# Antibody Fv edits at the surface of a nucleotidyltransferase domain

The target was a nucleotidyltransferase domain-containing protein from Desulfobotulus.

Target sequence: MEGDRAFGLPDGVLAKIIEAVFACEGVRELLLFGSRAKGNFRTGSDIDLALVGEGLTLKDLNRIRVRLDDLCLPYTIDLVDYGNIQDLRVKAHIDRKGIVLASRNEKKAVPFCQ

Starting Fv, numbered sequentially along each chain: VH: EVKLLESGGGLVKPGGSLKLSCTASGISINTLLMSWVRQIPEKRLEWVASIDSIGDTFYPDSVAGRFTISRDNVRNILYLQMSSLRSEDTALYYCARGSTFHYWGQGTLVTVSS VL: DIVMTQAAFSNPVTLGTSASISCRSTKSLDESGGNINLYWYLQKPGQSPQLLIYQLSYRASGVPNRFSSSGSGTDFTLRISRVEAEDVGVYYCAQNLDDTYTFGGGTKLEIK

Modelled complex:
Amino acid sequence: MEGDRAFGLPDGVLAKIIEAVFACEGVRELLLFGSRAKGNFRTGSDIDLALVGEGLTLKDLNRIRVRLDDLCLPYTIDLVDYGNIQDLRVKAHIDRKGIVLASRNEKKAVPFCQ
Amino acid sequence: EVKLLESGGGLVKPGGSLKLSCTASGISINTLLMSWVRQIPEKRLEWVASIDSIGDTFYPDSVAGRFTISRDNVRNILYLQMSSLRSEDTALYYCARGSTFHYWGQGTLVTVSS
Amino acid sequence: DIVMTQAAFSNPVTLGTSASISCRSTKSLDESGGNINLYWYLQKPGQSPQLLIYQLSYRASGVPNRFSSSGSGTDFTLRISRVEAEDVGVYYCAQNLDDTYTFGGGTKLEIK
């Protein structure tokens, strides 16, 4: 399956995640980190996502989490606000190995890997 | 909207110094990896410096000891301090964001000539 | 240092047909876990470079699906199906395997 080469996830999964996250206007960048970004994941591994944005509030994050939960995906999605990360090792990992799944400045469409 | 705008380029003599600036809007300069990439006219791209969100800096051997990347988180500006400039440092200097360079500025031209 | 090599020009193509751009590295870009540390950038005339493809096979946001990339180890190919006039520019491959970046010399896409 072609999606299995993209961090172990089908392309449809990532497209749904991106759409749900970018419905929030304050999000500028969405990054994948953790085992899927490192390539040492297992089938049941979490999807670790970091949001970079301006003026993101706890209400914004909770709204995004609800949208992600509503997708009913067979994955645990851990969503963090990059600005609130206290563990410097996690920040360094995201900086050097984090994978930008999508960024704002694109014309409307959010096409994904085919 | 995220924008990166470089400035501070110009003409300098060999052995001279110059400080470049990259002003960011729409994102905070102290999140994710920030980099300088230069383009020798009509030719290749060359990475010259990176700084991560925890302050660690990285350079290729070609500029190590001569160039220093830094940032001002209050003004939201990324800097490149260049010293001991050589003619081979003549290039268009870009500011780039993220480990994948998903945002680029428009570049500022540095000319090192007698 | 990992050297990335590209031809300066592609084989000229007719609009609407396919183009292929090759890139070779002096060291395998495979990471453990199956990730491949290869990136493609496009620089259109008069513009800054833009990210097209990261981690070998993943298109950046807004990049049309007629762009694809393949390869493994040290040999990589960017494929553009149904080439359009807006695809004119210089294509760079790049790698960041060991937290250092190197770029190929760029391949100019030529249209007949």
């Amino acid at each position: 399956m072609e999606g299995d080469r993209a961090f172990g996830l089908p392309d449809g999964v990532l497209a749904k995640i991106i759409e749900a996250v970018f419905a929030c206007e304050g999000v500028r960048e969405l990054l994948l980190f953790g085992s899927r970004a490192k390539g040492n994941f297992r089938t049941g591994s979490d999807i670790d996502l970091a949001l970079v944005g301006e003026g993101l509030t706890l209400k914004d994050l909770n709204r995004i989490r609800v949208r992600l939960d509503d997708l009913c995906l067979p994955y645990t999605i851990d969503l963090v606000d990059y600005g609130n990360i206290q563990d410097l090792r996690v920040k360094a990992h995201i900086d050097r190995k984090g994978i930008v799944l999508a960024s704002r400045n694109e014309k409307k469409a959010v096409p994904f890997c085919q | 909207e995220v924008k990166l705008l470089e400035s501070g380029g110009g003409l300098v003599k060999p052995g001279g110094s110059l400080k470049l600036s990259c002003t960011a809007s729409g994102i905070s300069i102290n999140t994710l990896l920030m980099s300088w990439v230069r383009q020798i006219p009509e030719k290749r791209l060359e990475w010259v410096a990176s700084i991560d969100s925890i302050g660690d800096t990285f350079y290729p051997d070609s500029v190590a000891g001569r160039f220093t990347i830094s940032r001002d988180n209050v003004r939201n500006i990324l800097y490149l301090q260049m010293s001991s400039l050589r003619s081979e440092d003549t290039a268009l200097y870009y500011c780039a964001r993220g480990s994948t360079f998903h945002y680029w500025g428009q570049g500022t031209l540095v000319t090192v000539s007698s | 240092d990992i050297v990335m090599t590209q031809a300066a020009f592609s084989n000229p193509v007719t609009l609407g047909t396919s183009a292929s751009i090759s890139c070779r590295s002096t060291k395998s870009l495979d990471e453990s876990g199956g990730n491949i540390n290869l990136y493609w950038y496009l620089q259109k005339p008069g513009q800054s470079p833009q990210l097209l493809i990261y981690q070998l096979s993943y298109r950046a946001s807004g990049v049309p699906n007629r762009f694809s990339s393949s390869g493994s180890g040290t040999d990589f190919t960017l494929r553009i199906s149904r080439v359009e006039a807006e695809d004119v520019g210089v294509y760079y491959c790049a790698q960041n395997l060991d937290d250092t970046y190197t770029f190929g010399g760029g391949t100019k896409l030529e249209i007949k």

All structures and binding effects described here were inferred by computation, and none was observed experimentally.

## The heavy-chain loops

Step 1 changed H:glycine 26 to arginine and H:leucine 33 to serine (H: and L: mark the binder's heavy and light chains; target residues are unprefixed). The predicted verdict was strongly destabilizing for binding. Where glycine had made little contact, H:Arg26 formed a salt bridge with Glu54 and a backbone hydrogen bond to Arg28, but also brought its positive charge close to Arg28's. Position H:33 stayed marginal to Asp95, while contacts elsewhere with Asp95, Arg96 and Lys97 were lost. Neither edit was kept.

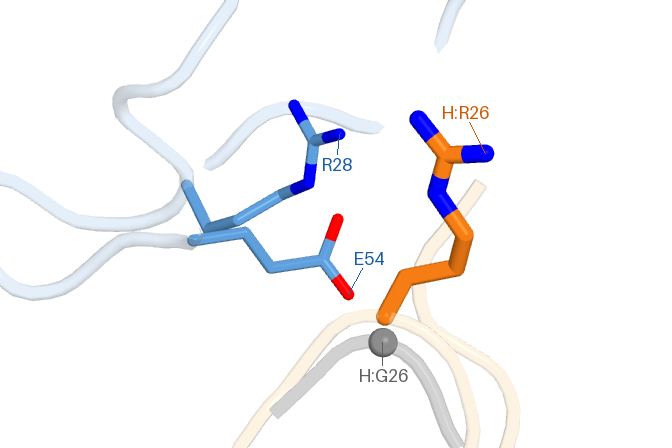
H:glycine 26 to arginine near Arg28 and Glu54, with the old side chain gray, the new one orange and target residues blue. Each close-up shows one of several predicted models, with close polar atoms joined by dashes; the discussion ignores those that don't recur across predictions.

Step 2 changed H:leucine 32 to lysine, H:threonine 100 to serine and L:leucine 97 to serine. Predicted binding went down sharply, and the edits were discarded. No reliable complex could be modelled. H:Leu32 had rested against Leu31, Val52 and Tyr82, a hydrophobic patch probably ill suited to a charge. The other positions had been peripheral, although their share was not separated.

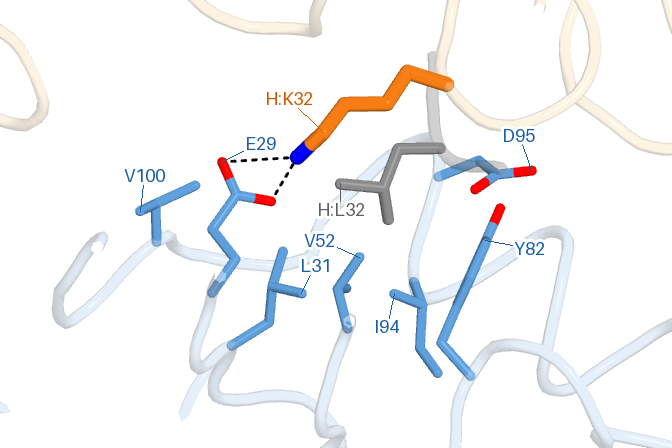
H:leucine 32 to lysine near Leu31, Val52 and Tyr82.

When step 3 changed H:isoleucine 54 to valine and H:serine 99 to asparagine, predicted affinity rose. Valine preserved the contact with Leu88. In CDR-H3, serine had hydrogen-bonded to the Gly98 backbone, and the longer asparagine also reached the backbones of Asp95 and Arg96. L:Ser61 gained a bond to the Ser103 backbone. The amide's added bonds offered a plausible explanation, though neither edit was tested alone. This variant became the parent sequence.

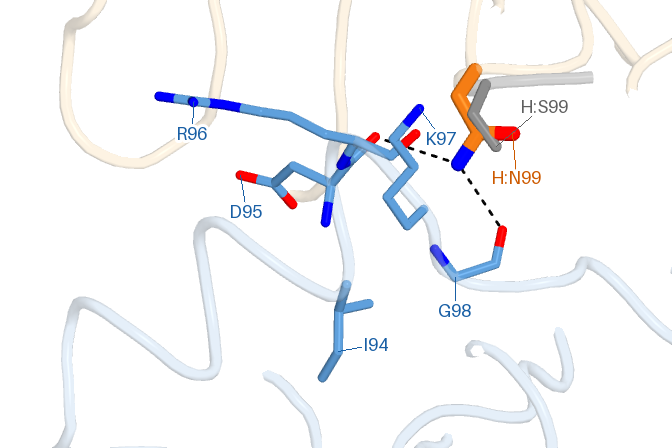
H:serine 99 to asparagine beside Asp95, Arg96 and Gly98.

Given the step 4 edits, H:serine 53 to lysine and L:glutamate 31 to tryptophan, modelled binding dropped steeply. The Fv had no dependable placement, and the parent sequence stood. The edits removed a hydroxyl bonded to Tyr82 and Asp95 and a carboxylate paired with Lys97, and either loss could have mattered.

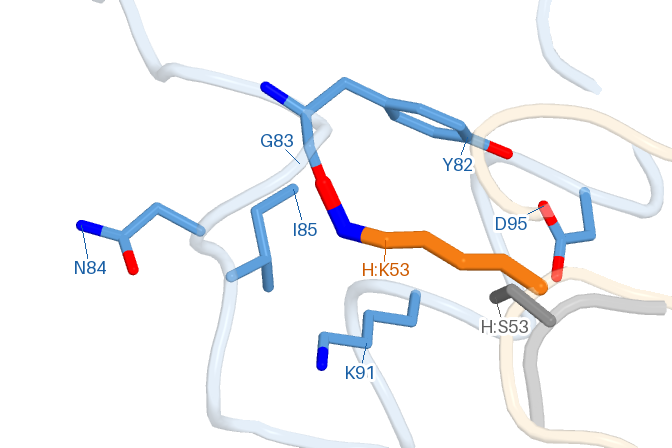
H:serine 53 to lysine near Tyr82, Lys91 and Asp95.

## CDR-H3 and the light-chain loops

Step 5 changed H:arginine 97 to lysine, L:glycine 33 to histidine and L:serine 61 to tyrosine. This seemed to leave predicted affinity much lower, and none was retained. Despite its equal charge, the shorter lysine did not maintain arginine's salt bridge with Glu29. L:Tyr61 exchanged the Ser103 backbone bond for contact with Phe112, and L:His33 settled against Gly39 and Asn40. The new packing apparently failed to offset the lost polar contacts.

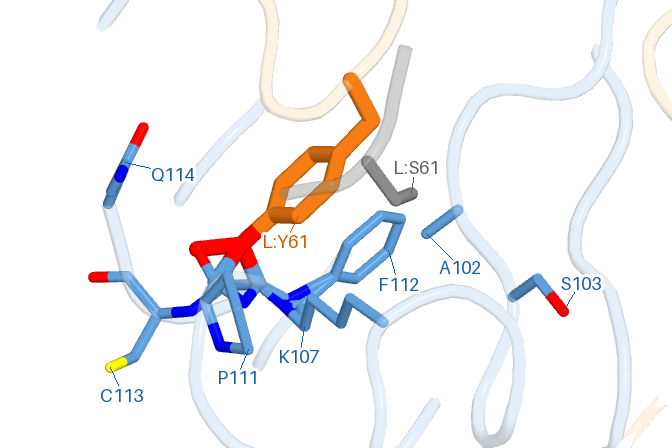
L:serine 61 to tyrosine near Ser103 and Phe112.

With L:tyrosine 58 to phenylalanine introduced in step 6, binding was expected to stay about the same. Both rings lay against Ala6 and Phe7, suggesting that the hydroxyl contributed little. The parent sequence was unchanged.

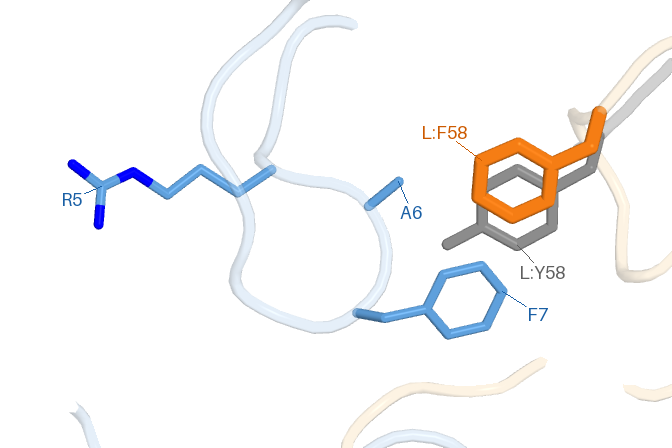
L:tyrosine 58 to phenylalanine beside Ala6 and Phe7.

Step 7 changed only H:threonine 100 to aspartate, which was computed to be stabilizing for binding. Threonine had grazed Val100, whereas aspartate sat against it. H:Tyr103 regained contact with Ser103, and L:Tyr54 lost its bond to the Val100 backbone. No salt bridge appeared, so the contacts did not explain why a carboxylate helped. The edit entered the parent sequence.

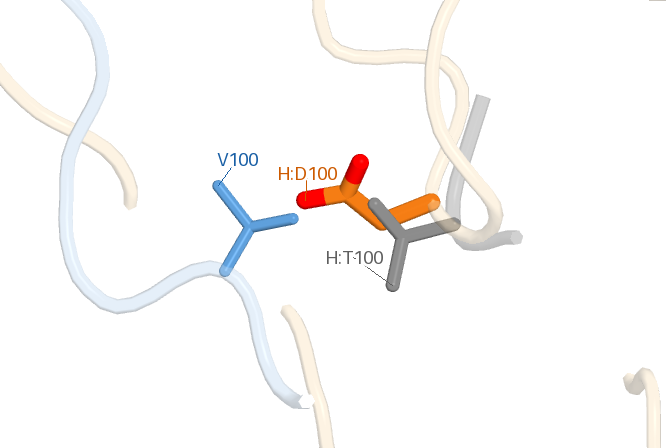
H:threonine 100 to aspartate beside Val100.

## Contacts around Tyr82 and Phe7

In step 8, H:serine 53 to threonine sent predicted binding far down and was rejected. Threonine kept the hydrogen bonds to Tyr82 and Asp95 and added packing against both. However, H:Leu32 lost both its packing and its backbone bond with Tyr82, suggesting that even an extra methyl group disturbed this site.

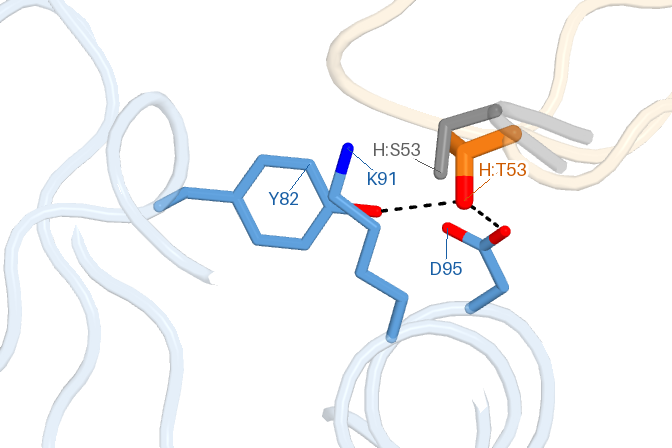
H:serine 53 to threonine near Tyr82, Lys91 and Asp95.

When step 9 changed H:aspartate 100 to serine, L:glycine 33 to aspartate and L:tyrosine 58 to asparagine, modelled affinity fell markedly. H:Ser100 no longer held Val100, L:Asn58 kept Phe7 but lost Ala6, and L:Asp33 only skimmed the target. H:Leu32 also left Val52. Reduced packing was a possible cause, and the parent sequence remained.

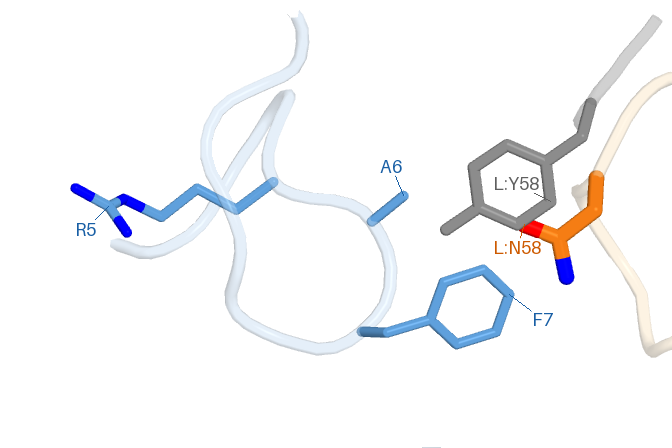
L:tyrosine 58 to asparagine near Ala6 and Phe7.

Step 10 changed H:leucine 32 to valine, H:leucine 33 to arginine and H:histidine 102 to lysine. Predicted binding dropped greatly, and the set was dropped. No trustworthy pose remained to inspect. Valine may have been too short for the hydrophobic patch, but histidine's hydrogen bond to Glu29 was removed at the same time.

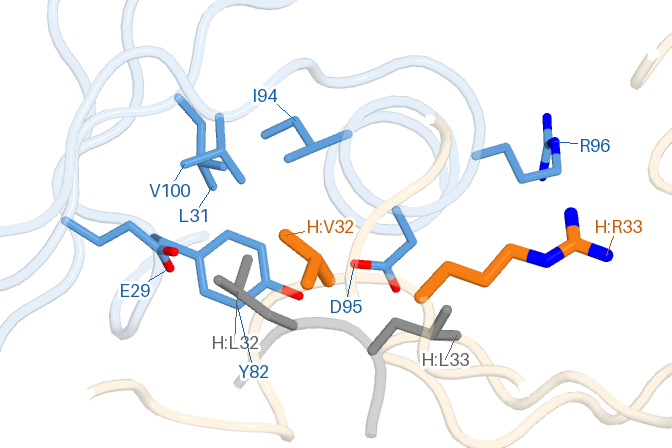
H:leucine 32 to valine and H:leucine 33 to arginine near Leu31, Tyr82 and Asp95.

In step 11, L:serine 32 to glycine appeared to leave predicted affinity about where it was. Serine had only brushed Lys38 and Gly39, and glycine made no lasting contact, so little was at stake. The edit was not adopted at this step.

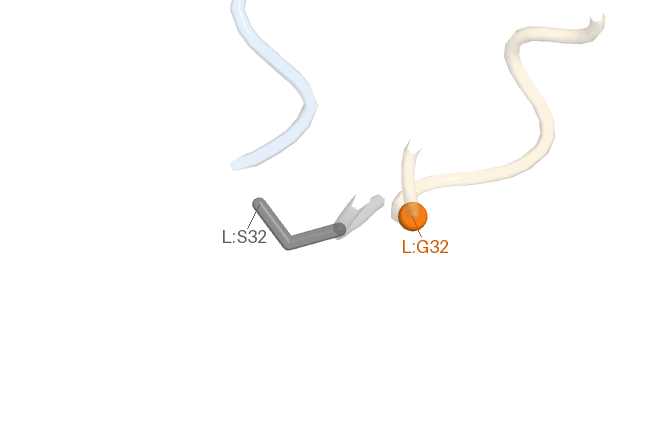
L:serine 32 to glycine, with no target residue near enough to draw.

Once step 12 introduced H:leucine 32 to isoleucine, H:leucine 33 to phenylalanine and H:tyrosine 103 to phenylalanine, binding was expected to weaken severely. The complex could not be placed with confidence, and the parent sequence stayed. All the edits preserved hydrophobic character, but they altered side-chain shape in CDR-H1 and removed the hydroxyl of H:Tyr103, which had bonded to the Arg104 backbone. Their effects could not be separated.

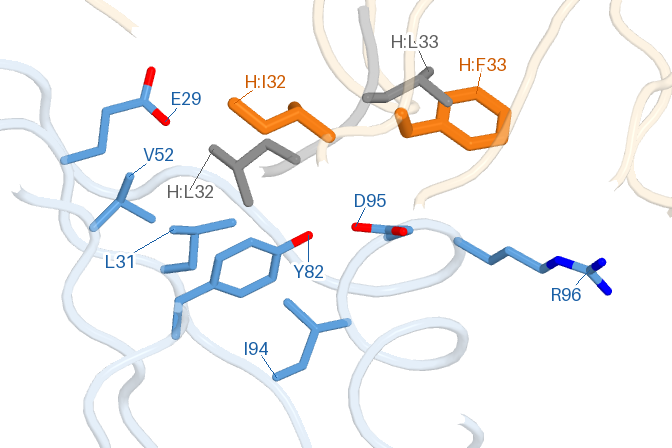
H:leucine 32 to isoleucine and H:leucine 33 to phenylalanine near Leu31, Val52, Tyr82 and Asp95.

## The Val100 strand and adjoining contacts

Step 13 changed L:serine 32 to glycine, L:tyrosine 54 to asparagine and L:tyrosine 58 to phenylalanine. The predicted verdict was stabilizing for binding, and all were carried forward. At framework position L:54, tyrosine had touched Ile99 and bonded to the Leu101 backbone, whereas asparagine bonded to the Val100 backbone. L:Phe58 lay against Leu101 in place of Ala6 and Phe7, and L:Gly32 stayed clear of the target. The glycine and phenylalanine had each been neutral alone, hinting that the smaller asparagine let the ring resettle, but it was never isolated.

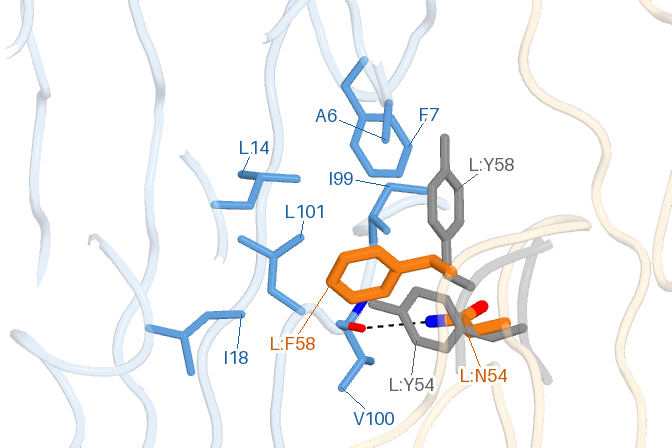
L:tyrosine 54 to asparagine and L:tyrosine 58 to phenylalanine near Phe7, Ile99, Val100 and Leu101.

With step 14, H:serine 53 to threonine and H:aspartate 100 to threonine, modelled binding went down. H:Thr53 kept its hydrogen bonds, but H:Leu32 again lost Tyr82, and H:Thr100 had only slight contact with Val100. H:Leu33 gained contacts with Asp95, apparently without compensating. The result agreed with steps 7 and 8, and neither edit was kept.

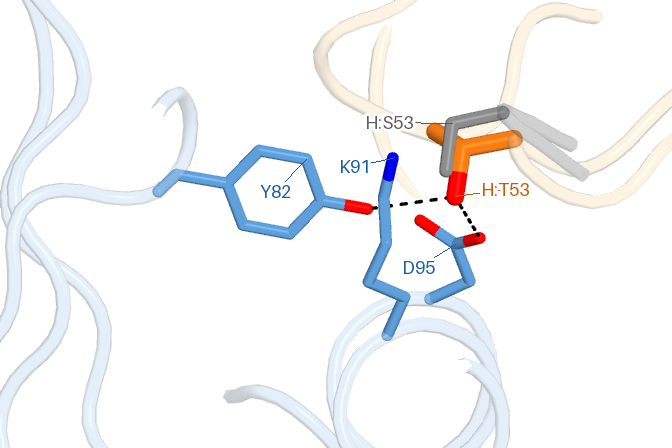
H:serine 53 to threonine beside Tyr82 and Asp95.

When step 15 changed H:serine 53 to tyrosine and L:serine 61 to aspartate, predicted affinity fell, leaving the parent sequence in place. Tyrosine lay against Tyr82, Leu88 and Lys91 and bonded to Lys91, but gave up serine's side-chain bonds to Tyr82 and Asp95. Aspartate, lacking a hydroxyl donor, lost the Ser103 backbone bond. Several CDR-H1 backbone bonds also disappeared, and broader packing by L:Phe58 seemingly did not make up for them.

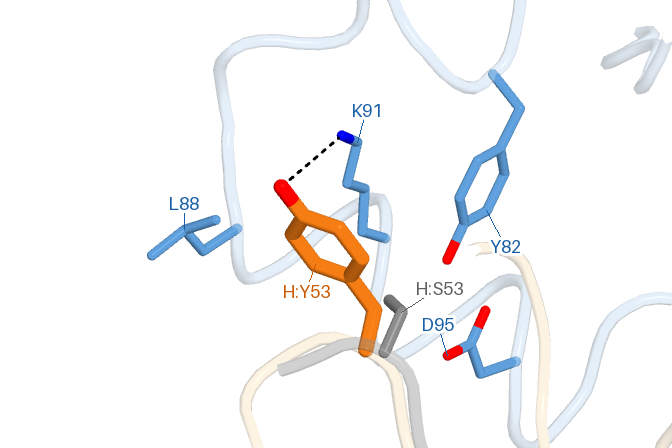
H:serine 53 to tyrosine near Tyr82, Leu88, Lys91 and Asp95.

Given H:histidine 102 to lysine alone in step 16, computed binding dropped sharply, and the edit was rejected. Histidine had bonded to Glu29 and fitted against Glu29, Val100 and Ser103. Lysine instead formed a salt bridge with Glu106, while H:Leu32 lost Glu29 and Val52. A flexible charged chain was probably a poor substitute for the compact ring, consistent with step 10.

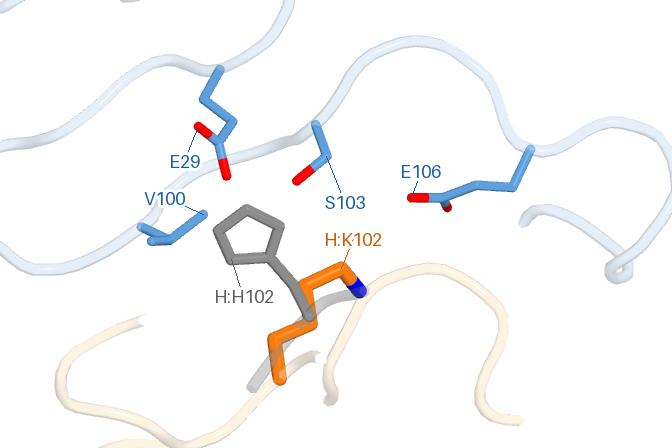
H:histidine 102 to lysine near Glu29, Val100, Ser103 and Glu106.

## The complete interface

The best design combined the edits of steps 3, 7 and 13. It was predicted to bind far better than the starting Fv, with a confidently modelled interface.

Final sequence: VH: EVKLLESGGGLVKPGGSLKLSCTASGISINTLLMSWVRQIPEKRLEWVASIDSVGDTFYPDSVAGRFTISRDNVRNILYLQMSSLRSEDTALYYCARGNDFHYWGQGTLVTVSS VL: DIVMTQAAFSNPVTLGTSASISCRSTKSLDEGGGNINLYWYLQKPGQSPQLLINQLSFRASGVPNRFSSSGSGTDFTLRISRVEAEDVGVYYCAQNLDDTYTFGGGTKLEIK

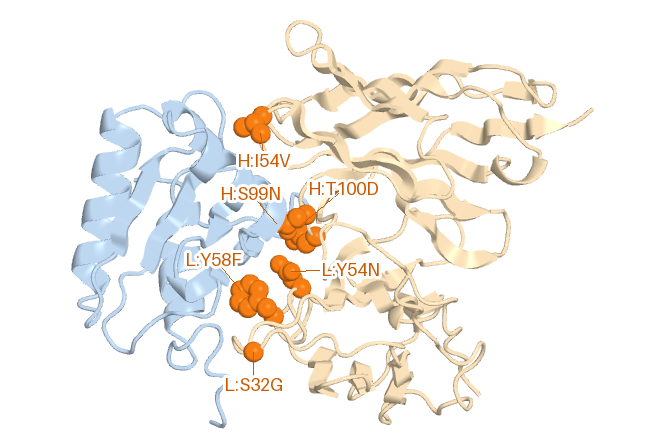
The final complex, with the target pale blue, the binder pale orange and side chains differing from the start as orange spheres.

The predictions favored an interface carried mainly by the heavy chain. H:Leu32 covered Leu31, Val52 and Tyr82, and the small hydroxyl side chain of H:Ser53 linked Tyr82 to Asp95. H:Arg97 and H:His102 engaged Glu29, and aspartate was preferred at H:100, against Val100. Exposed target backbone appeared to suit neutral hydrogen-bond donors at H:Asn99, H:Tyr103, L:Asn54 and L:Ser61. An aromatic ring at L:58 served without its hydroxyl, and L:32 tolerated glycine.

The predictions argued against enlarging H:Ser53 or putting lysine at H:102. They also disfavored replacing H:Leu32, H:Leu33 or H:Arg97, though these were changed only alongside other edits. New salt bridges or extra packing were not favored when they came at the cost of the established contacts around Tyr82, Asp95 and Glu29.